Mutations in a nanobody modelled against a PAAR domain-containing protein

A phenylalanine on a surface loop, preceded by a pair of prolines, was the most distinctive residue of the site on the target, a PAAR domain-containing protein from Enterobacterales. All structures and outcomes here were computed rather than measured, and real binding may differ.

Target sequence: MRPIICQNDKTSTGGKVLQGSPTMKINGKPVALVGMQATCNACKKGIGTLVSAGPCLGKVDGVYVILAGDYVACGCPPFSNVVIPGQHIGTIE

Starting nanobody: QLQLVESGGGLVQAGGSMRLSCAASRNIDNYAYGWHRQAPGKQRELVAKIFDDSTDYADSVKGRFTISRDNTKNTVYLQMNSLKVEDTAVYYCAALEMDRYRSYWGQGTQVTVSS

Folding the sequences together gives this model.
């Protein structure tokens, strides 16, 4: 069970998810989708796009959702900037 | 803490094959694993990743490299075929812990492809 990531959820390098779906929310927070932006406090670029670490299972607005443990393609090595869930009610297998 | 130890690197002639191993210090369920490489003067790049049975590859290695895992040995493999001089790099195993939201890295193994 992997929680769904939402706007303003934090990342392991001290960043946060900047965007979310205009149509789908969990506990009032817009659901984050592949390709949306998140920040990074550990690299010079300081920002990047959300990328799935594994199988993409759920879609919102035709775009796959971001799940806990997915990562940000910023200036850090891949896998380094990991998204952390702010909620555990909405999950996907 | 998860520890990752790479092995199997070394010198190989162009066109040759090599298999890298990444031994994990405990059970590897609920982890995504990736093989990364860093050539001199270049940024570290992800060349292959695996989560459950789902795999993905960088375009530069697709069709030549195969990532796999053996959960009974807590080990992830990278089979590298048709090696090219440009595959010369330090190869790192990395893991994403899905329920703890953190990553782990090995210390790397050198692969040198000679012409």
């Amino acid at each position: 069970m992997r929680p769904i990531i939402c706007q303003n959820d934090k990342t392991s390098t001290g960043g946060k998810v900047l965007q979310g779906s205009p149509t789908m929310k969990i506990n009032g927070k817009p659901v984050a989708l592949v390709g949306m932006q998140a920040t990074c406090n550990a690299c010079k670029k300081g920002i990047g796009t959300l990328v799935s670490a594994g199988p993409c299972l759920g879609k919102v607005d035709g775009v796959y959702v971001i799940l806990a443990g997915d990562y940000v393609a910023c200036g850090c090595p891949p896998f380094s900037n990991v998204v952390i869930p702010g909620q555990h009610i909405g999950t996907i297998e | 803490q998860l520890q990752l130890v790479e092995s199997g690197g070394g010198l190989v002639q162009a066109g040759g094959s090599m298999r890298l191993s990444c031994a994990a210090s405990r059970n590897i369920d609920n982890y995504a694993y990736g093989w990364h490489r860093q050539a001199p003067g270049k940024q570290r790049e992800l060349v292959a990743k695996i989560f459950d049975d789902s795999t993905d590859y960088a375009d530069s290695v697709k069709g030549r490299f195969t990532i796999s895992r053996d959960n009974t040995k807590n080990t992830v493999y990278l089979q590298m075929n048709s090696l090219k001089v440009e595959d010369t790099a330090v190869y790192y195993c990395a893991a994403l812990e899905m329920d703890r939201y953190r990553s782990y890295w090995g210390q790397g193994t050198q692969v040198t492809v000679s012409s």

Residues are numbered sequentially along each chain, not by an antibody scheme. In the starting design, the first running best, that phenylalanine, target Phe79, lay against binder His36, Leu46 and Leu96, and its backbone formed a hydrogen bond with binder Ser103. The binder's CDR2 met target Ser52, Gly54 and Pro55.

Introducing Y101F gave no clear shift in predicted binding. Tyr101 in CDR3 had rested against target Ala68, Ile84 and Pro85, whereas phenylalanine, lacking the hydroxyl, met target Ala73 in an altered pose. The mutation was not kept.

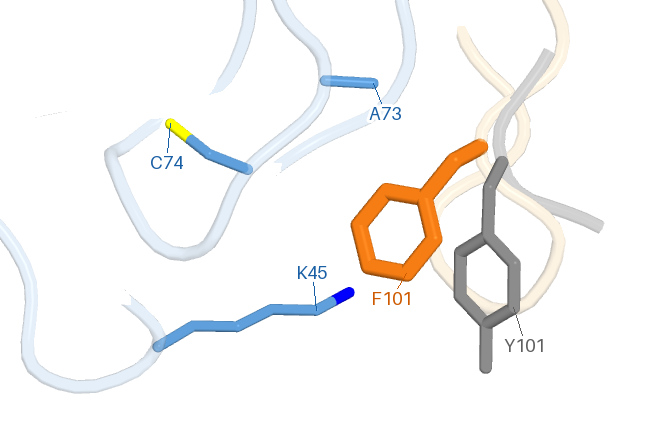
Y101F near target Lys45, Ala73 and Cys74, with the old binder laid onto the new pose (old side chain gray, new one orange, target residues blue). These views use one predicted model apiece and draw its polar contacts as dashes; only those that persist from model to model count as bonds in the text.

The L96N mutation lowered predicted binding to the target. Leu96 in CDR3 had lain against target Phe79, and the mutant could not be placed reliably. A polar amide is probably a poorer partner for that ring than leucine's hydrocarbon.

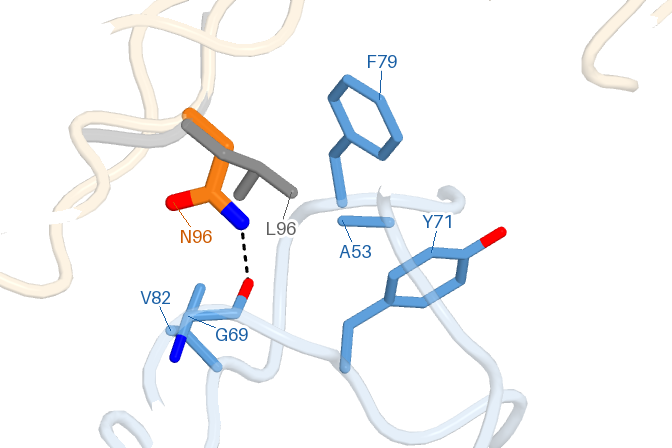
L96N with target Gly69, Tyr71, Phe79 and Val82.

A95K with Y101I was a large loss for predicted binding. Binder Ala95 had only grazed target Phe79, while Tyr101 had covered target Ala68, Ile84 and Pro85. No dependable pose remained, and either the added charge or the missing ring could have been responsible.

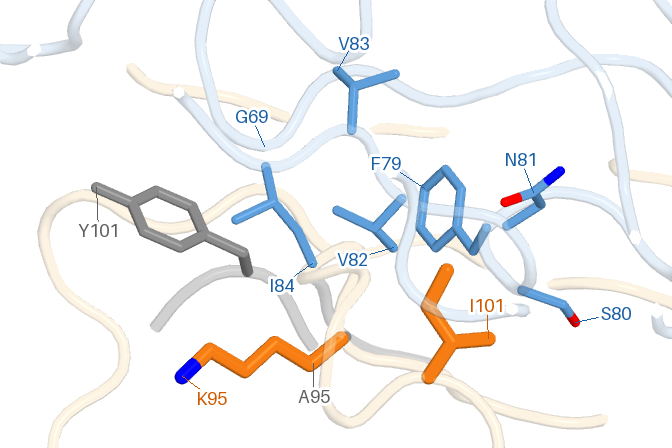
A95K and Y101I laid onto the earlier pose, near target Phe79, Val82 and Ile84.

Combining G34L and S54A gave a steep decline in modelled binding. Gly34 in CDR1 had sat at the edge of target Phe79, and Ser54 in CDR2 against target Pro55. The mutant's placement was uncertain. Leucine may not fit where glycine sat, although neither mutation was tested alone.

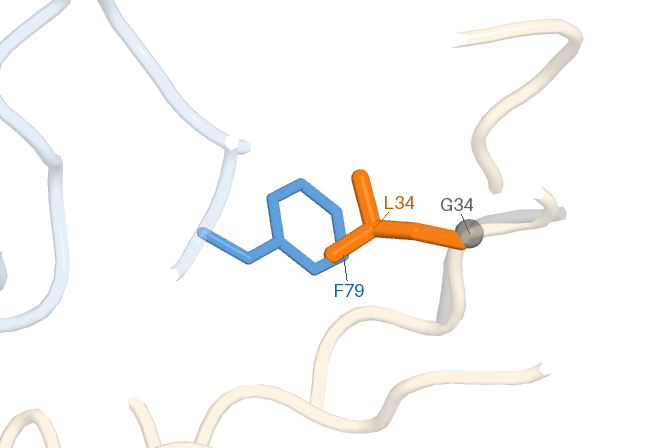
G34L laid onto the earlier pose, beside target Phe79.

Introducing S54F and Y101F lowered expected binding. The original residues had touched target Pro55 and the patch around target Ile84, respectively, and the mutant had no well-defined pose. Because Y101F alone had been about neutral, the cost probably came from S54F or from the combination.

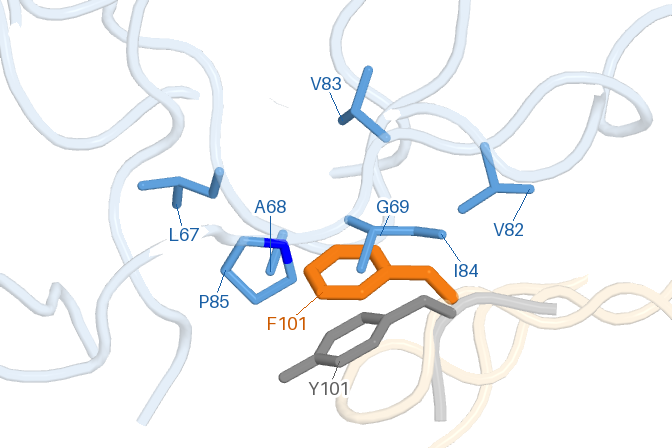
Y101F laid onto the earlier pose, near target Ala68, Ile84 and Pro85.

S54W with A94L was roughly binding-neutral in the prediction. The pose moved, and binder residue 54 exchanged target Pro55 for Pro77. In CDR3, Leu94 lay against target Ala53 and Phe79, where alanine had only brushed Phe79. The new nonpolar contacts may have offset what was lost, and neither mutation was kept.

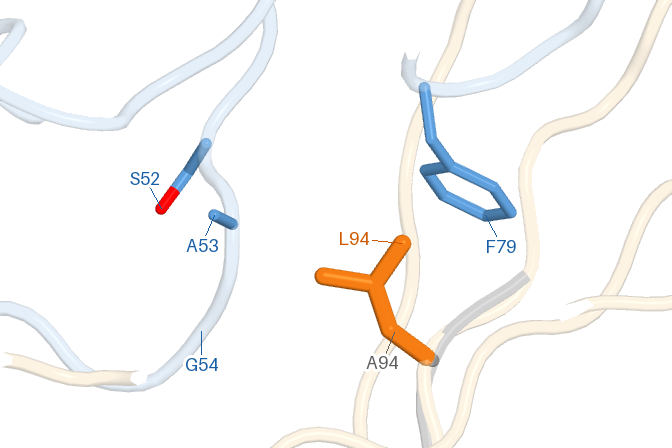
A94L near target Ala53 and Phe79, with the old binder laid onto the new pose.

Introducing L96Y produced a large decline in predicted binding. Leucine's contact with target Phe79 gave way to an uncertain pose. Although aromatic rings can pair well, a rigid tyrosine was probably too large for this space.

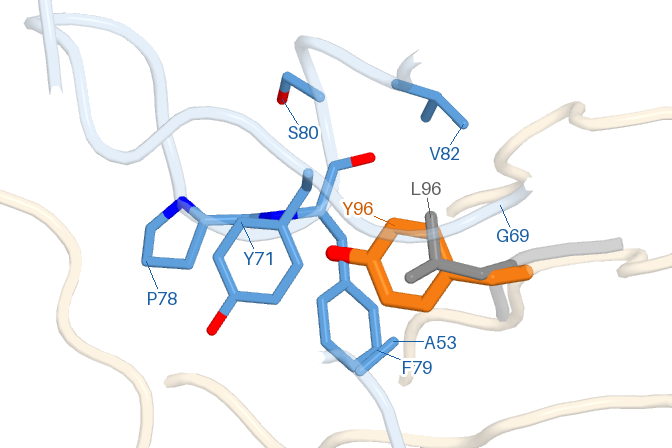
L96Y laid onto the earlier pose, among target Tyr71, Phe79 and Val82.

The D56E mutation raised predicted binding to the target. It lengthened an acidic CDR2 side chain by one methylene group, but neither residue held a steady contact with the target, so the contacts did not explain the gain. This mutant became the running best.

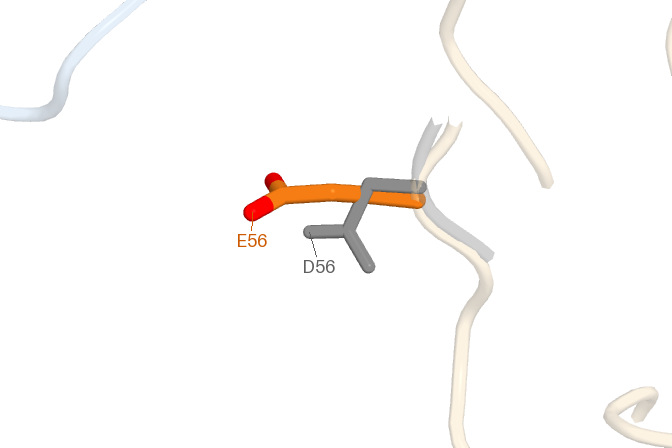
D56E, with no target residue close enough to be drawn.

Y33L with S54T, added on top of D56E, was a loss for modelled binding. Residue 33 in CDR1 still only skimmed target Phe79, and Thr54 met target Pro55 as serine had. These unchanged contacts left the loss unexplained.

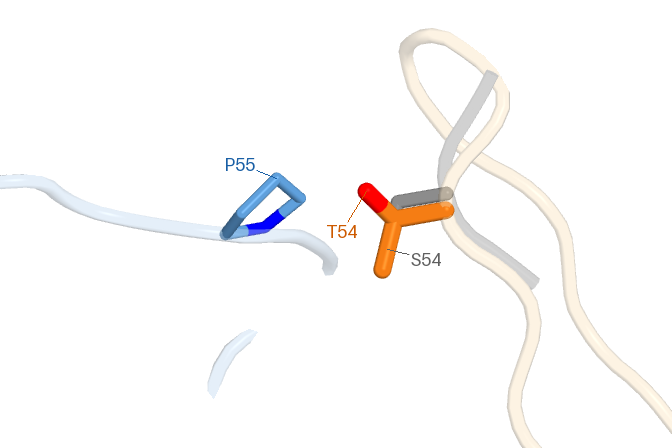
S54T beside target Pro55.

Introducing L96E gave a sharp decline in expected binding. In the running best, Leu96 lay against target Tyr71 and Phe79, and with glutamate no reliable pose was found. Burying a carboxylate among these rings would probably cost hydration with little in return.

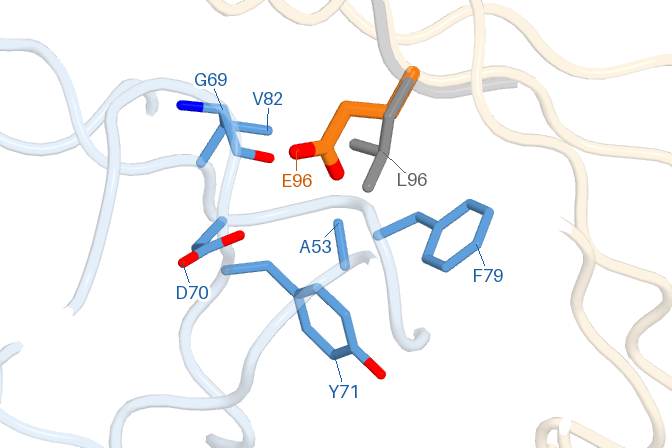
L96E laid onto the earlier pose, near target Asp70, Tyr71 and Phe79.

Introducing L96I and S103T greatly raised predicted binding. Ile96 kept target Phe79 and exchanged Tyr71 for Gly69 and Val82. Thr103 preserved serine's packing against Phe79 and its hydrogen bond to that residue's backbone, and also reached target Ser80. Both new side chains branch at the beta carbon, which may fit this loop more closely, but their contributions were not separated. Both joined D56E in the running best.

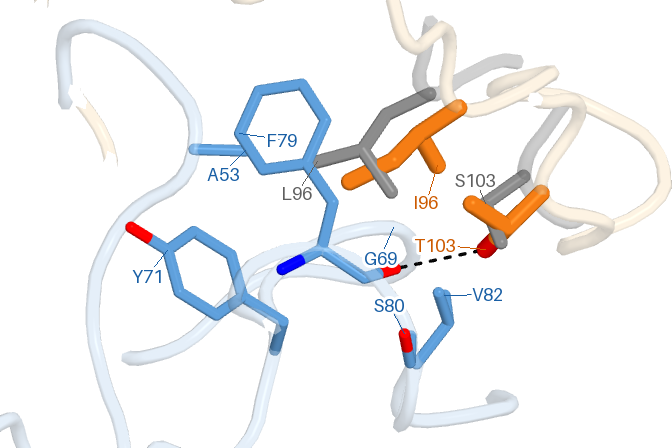
L96I and S103T with target Gly69, Phe79, Ser80 and Val82.

T103N was a large loss for computed binding. Asparagine still touched target Phe79 and Ser80, but the hydrogen bond to the Phe79 backbone disappeared. This suggested that packing alone was insufficient, and that the amide could not reproduce the geometry of a short hydroxyl side chain.

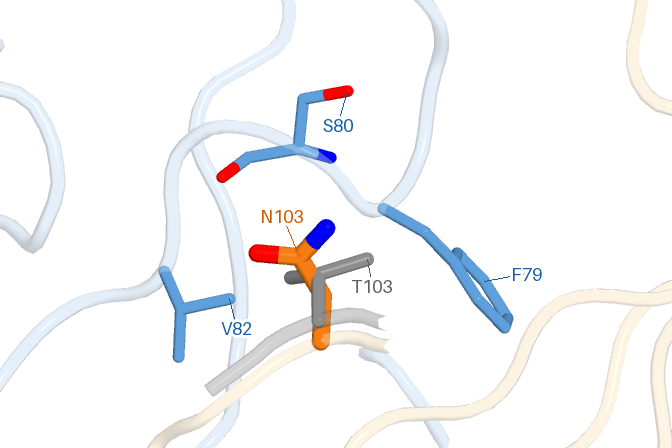
T103N with target Phe79, Ser80 and Val82.

Combining A32W and K49H gave a steep drop in predicted binding. Lys49 in CDR2 had formed hydrogen bonds with target Tyr71 and the Ser52 backbone. Histidine bonded to the target's Ala53 backbone instead, while staying against Ala53 and Phe79. In CDR1, Ala32 had scarcely reached target Ala53 and Phe79, whereas tryptophan lay against Arg2, Ala53 and Gly54. Elsewhere, binder Tyr101 gained target Val82, and Ile96 lost target Gly69. The loss of lysine's bonds or crowding by tryptophan may have outweighed the added contacts.

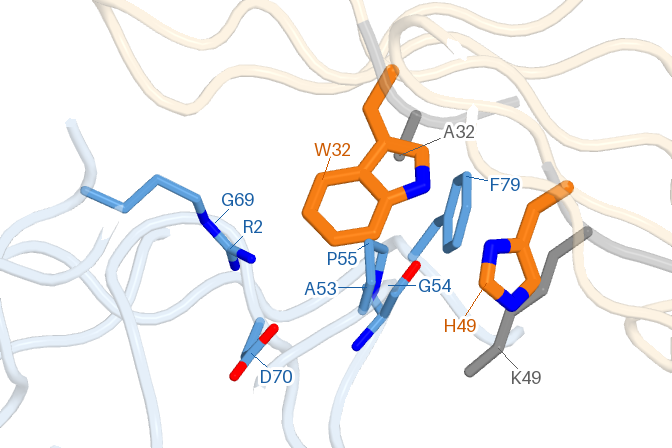
A32W and K49H with target Arg2, Ala53, Gly54 and Phe79.

The F51W mutation greatly lowered modelled binding. Phe51 in CDR2 had covered target Gly54 and Pro55, and the mutant could not be positioned with confidence. Glycine and proline offer a shallow surface suited to a phenyl ring, where the larger indole may not have fitted.

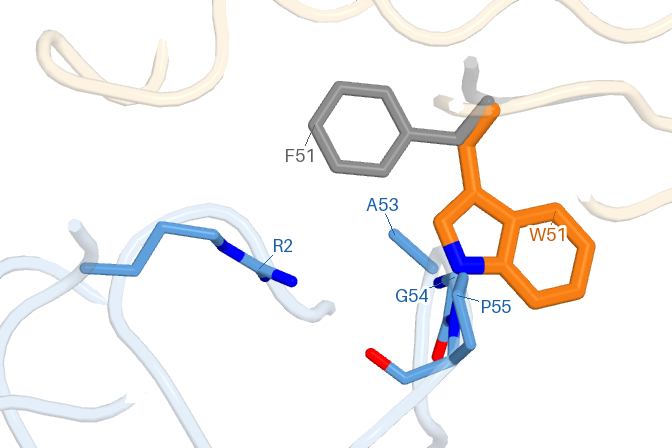
F51W laid onto the earlier pose, near target Gly54 and Pro55.

F51Y with T103K was a large loss for expected binding. Tyr51 retained target Gly54 and Pro55, but Lys103 kept only target Ser80, losing both the packing and the hydrogen bond at Phe79. Binder Leu46 also lost Phe79. The resemblance to T103N made lysine the likelier cause, although a cost from F51Y could not be excluded.

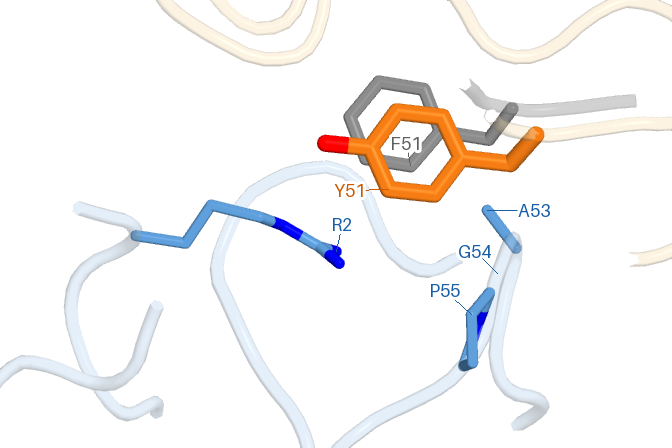
F51Y with target Arg2, Ala53, Gly54 and Pro55.

Introducing T103W produced a sharp decline in predicted binding. Threonine had fitted against target Phe79 and Ser80, and the mutant had no dependable pose. Tryptophan removed the hydroxyl and added bulk, both plausibly harmful so near the target's backbone.

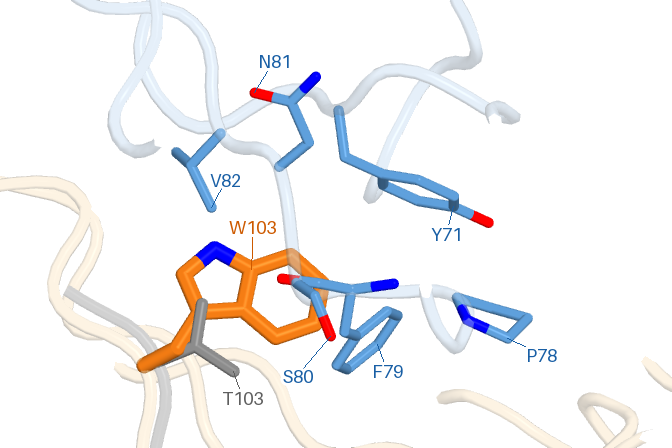
T103W laid onto the earlier pose, near target Pro78, Phe79 and Ser80.

The I96Y mutation greatly lowered computed binding. Ile96 had nestled among target Gly69, Phe79 and Val82, and tyrosine left the pose unresolved. As with L96Y, the space appeared to suit a compact aliphatic side chain.

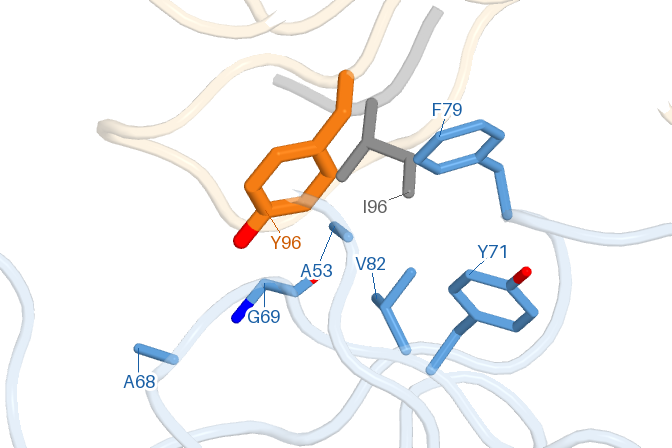
I96Y with target Gly69, Tyr71, Phe79 and Val82.

The best design overall carried D56E, L96I and S103T. It was predicted to bind far better than the start, and its interface was modelled with confidence.

Final nanobody: QLQLVESGGGLVQAGGSMRLSCAASRNIDNYAYGWHRQAPGKQRELVAKIFDDSTEYADSVKGRFTISRDNTKNTVYLQMNSLKVEDTAVYYCAAIEMDRYRTYWGQGTQVTVSS

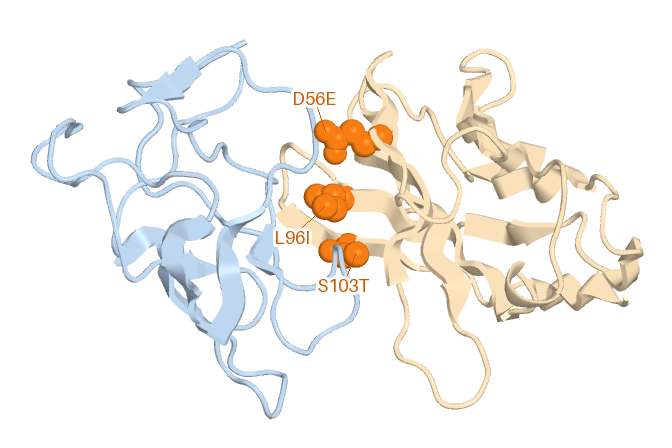
The whole final complex, with the target pale blue, the binder pale orange and the side chains that differ from the start as orange spheres.

The predictions favored a binder that surrounds target Phe79, using framework His36 and Leu46 together with Lys49, Ile96 and Thr103. Binder position 96 suited a branched aliphatic residue, and position 103 a small hydroxyl residue able to bond to the Phe79 backbone, with isoleucine and threonine the best pair tried. In CDR2, the favored design kept Lys49 for hydrogen bonds to target Ser52 and Tyr71, kept Phe51 over target Gly54 and Pro55, and carried Glu56, whose benefit was unexplained. Binder Arg44 and Trp105 against target Pro77, Met98 against target Gly69, Ser54 against target Pro55 and Tyr101 on the patch around target Ile84 completed the interface.

The predictions disfavored asparagine, glutamate or tyrosine at binder position 96, larger replacements for threonine at 103, and tryptophan at 51. Enlarging binder Ala32, Gly34 or Ala95 also fared poorly, although each was tested only alongside another mutation.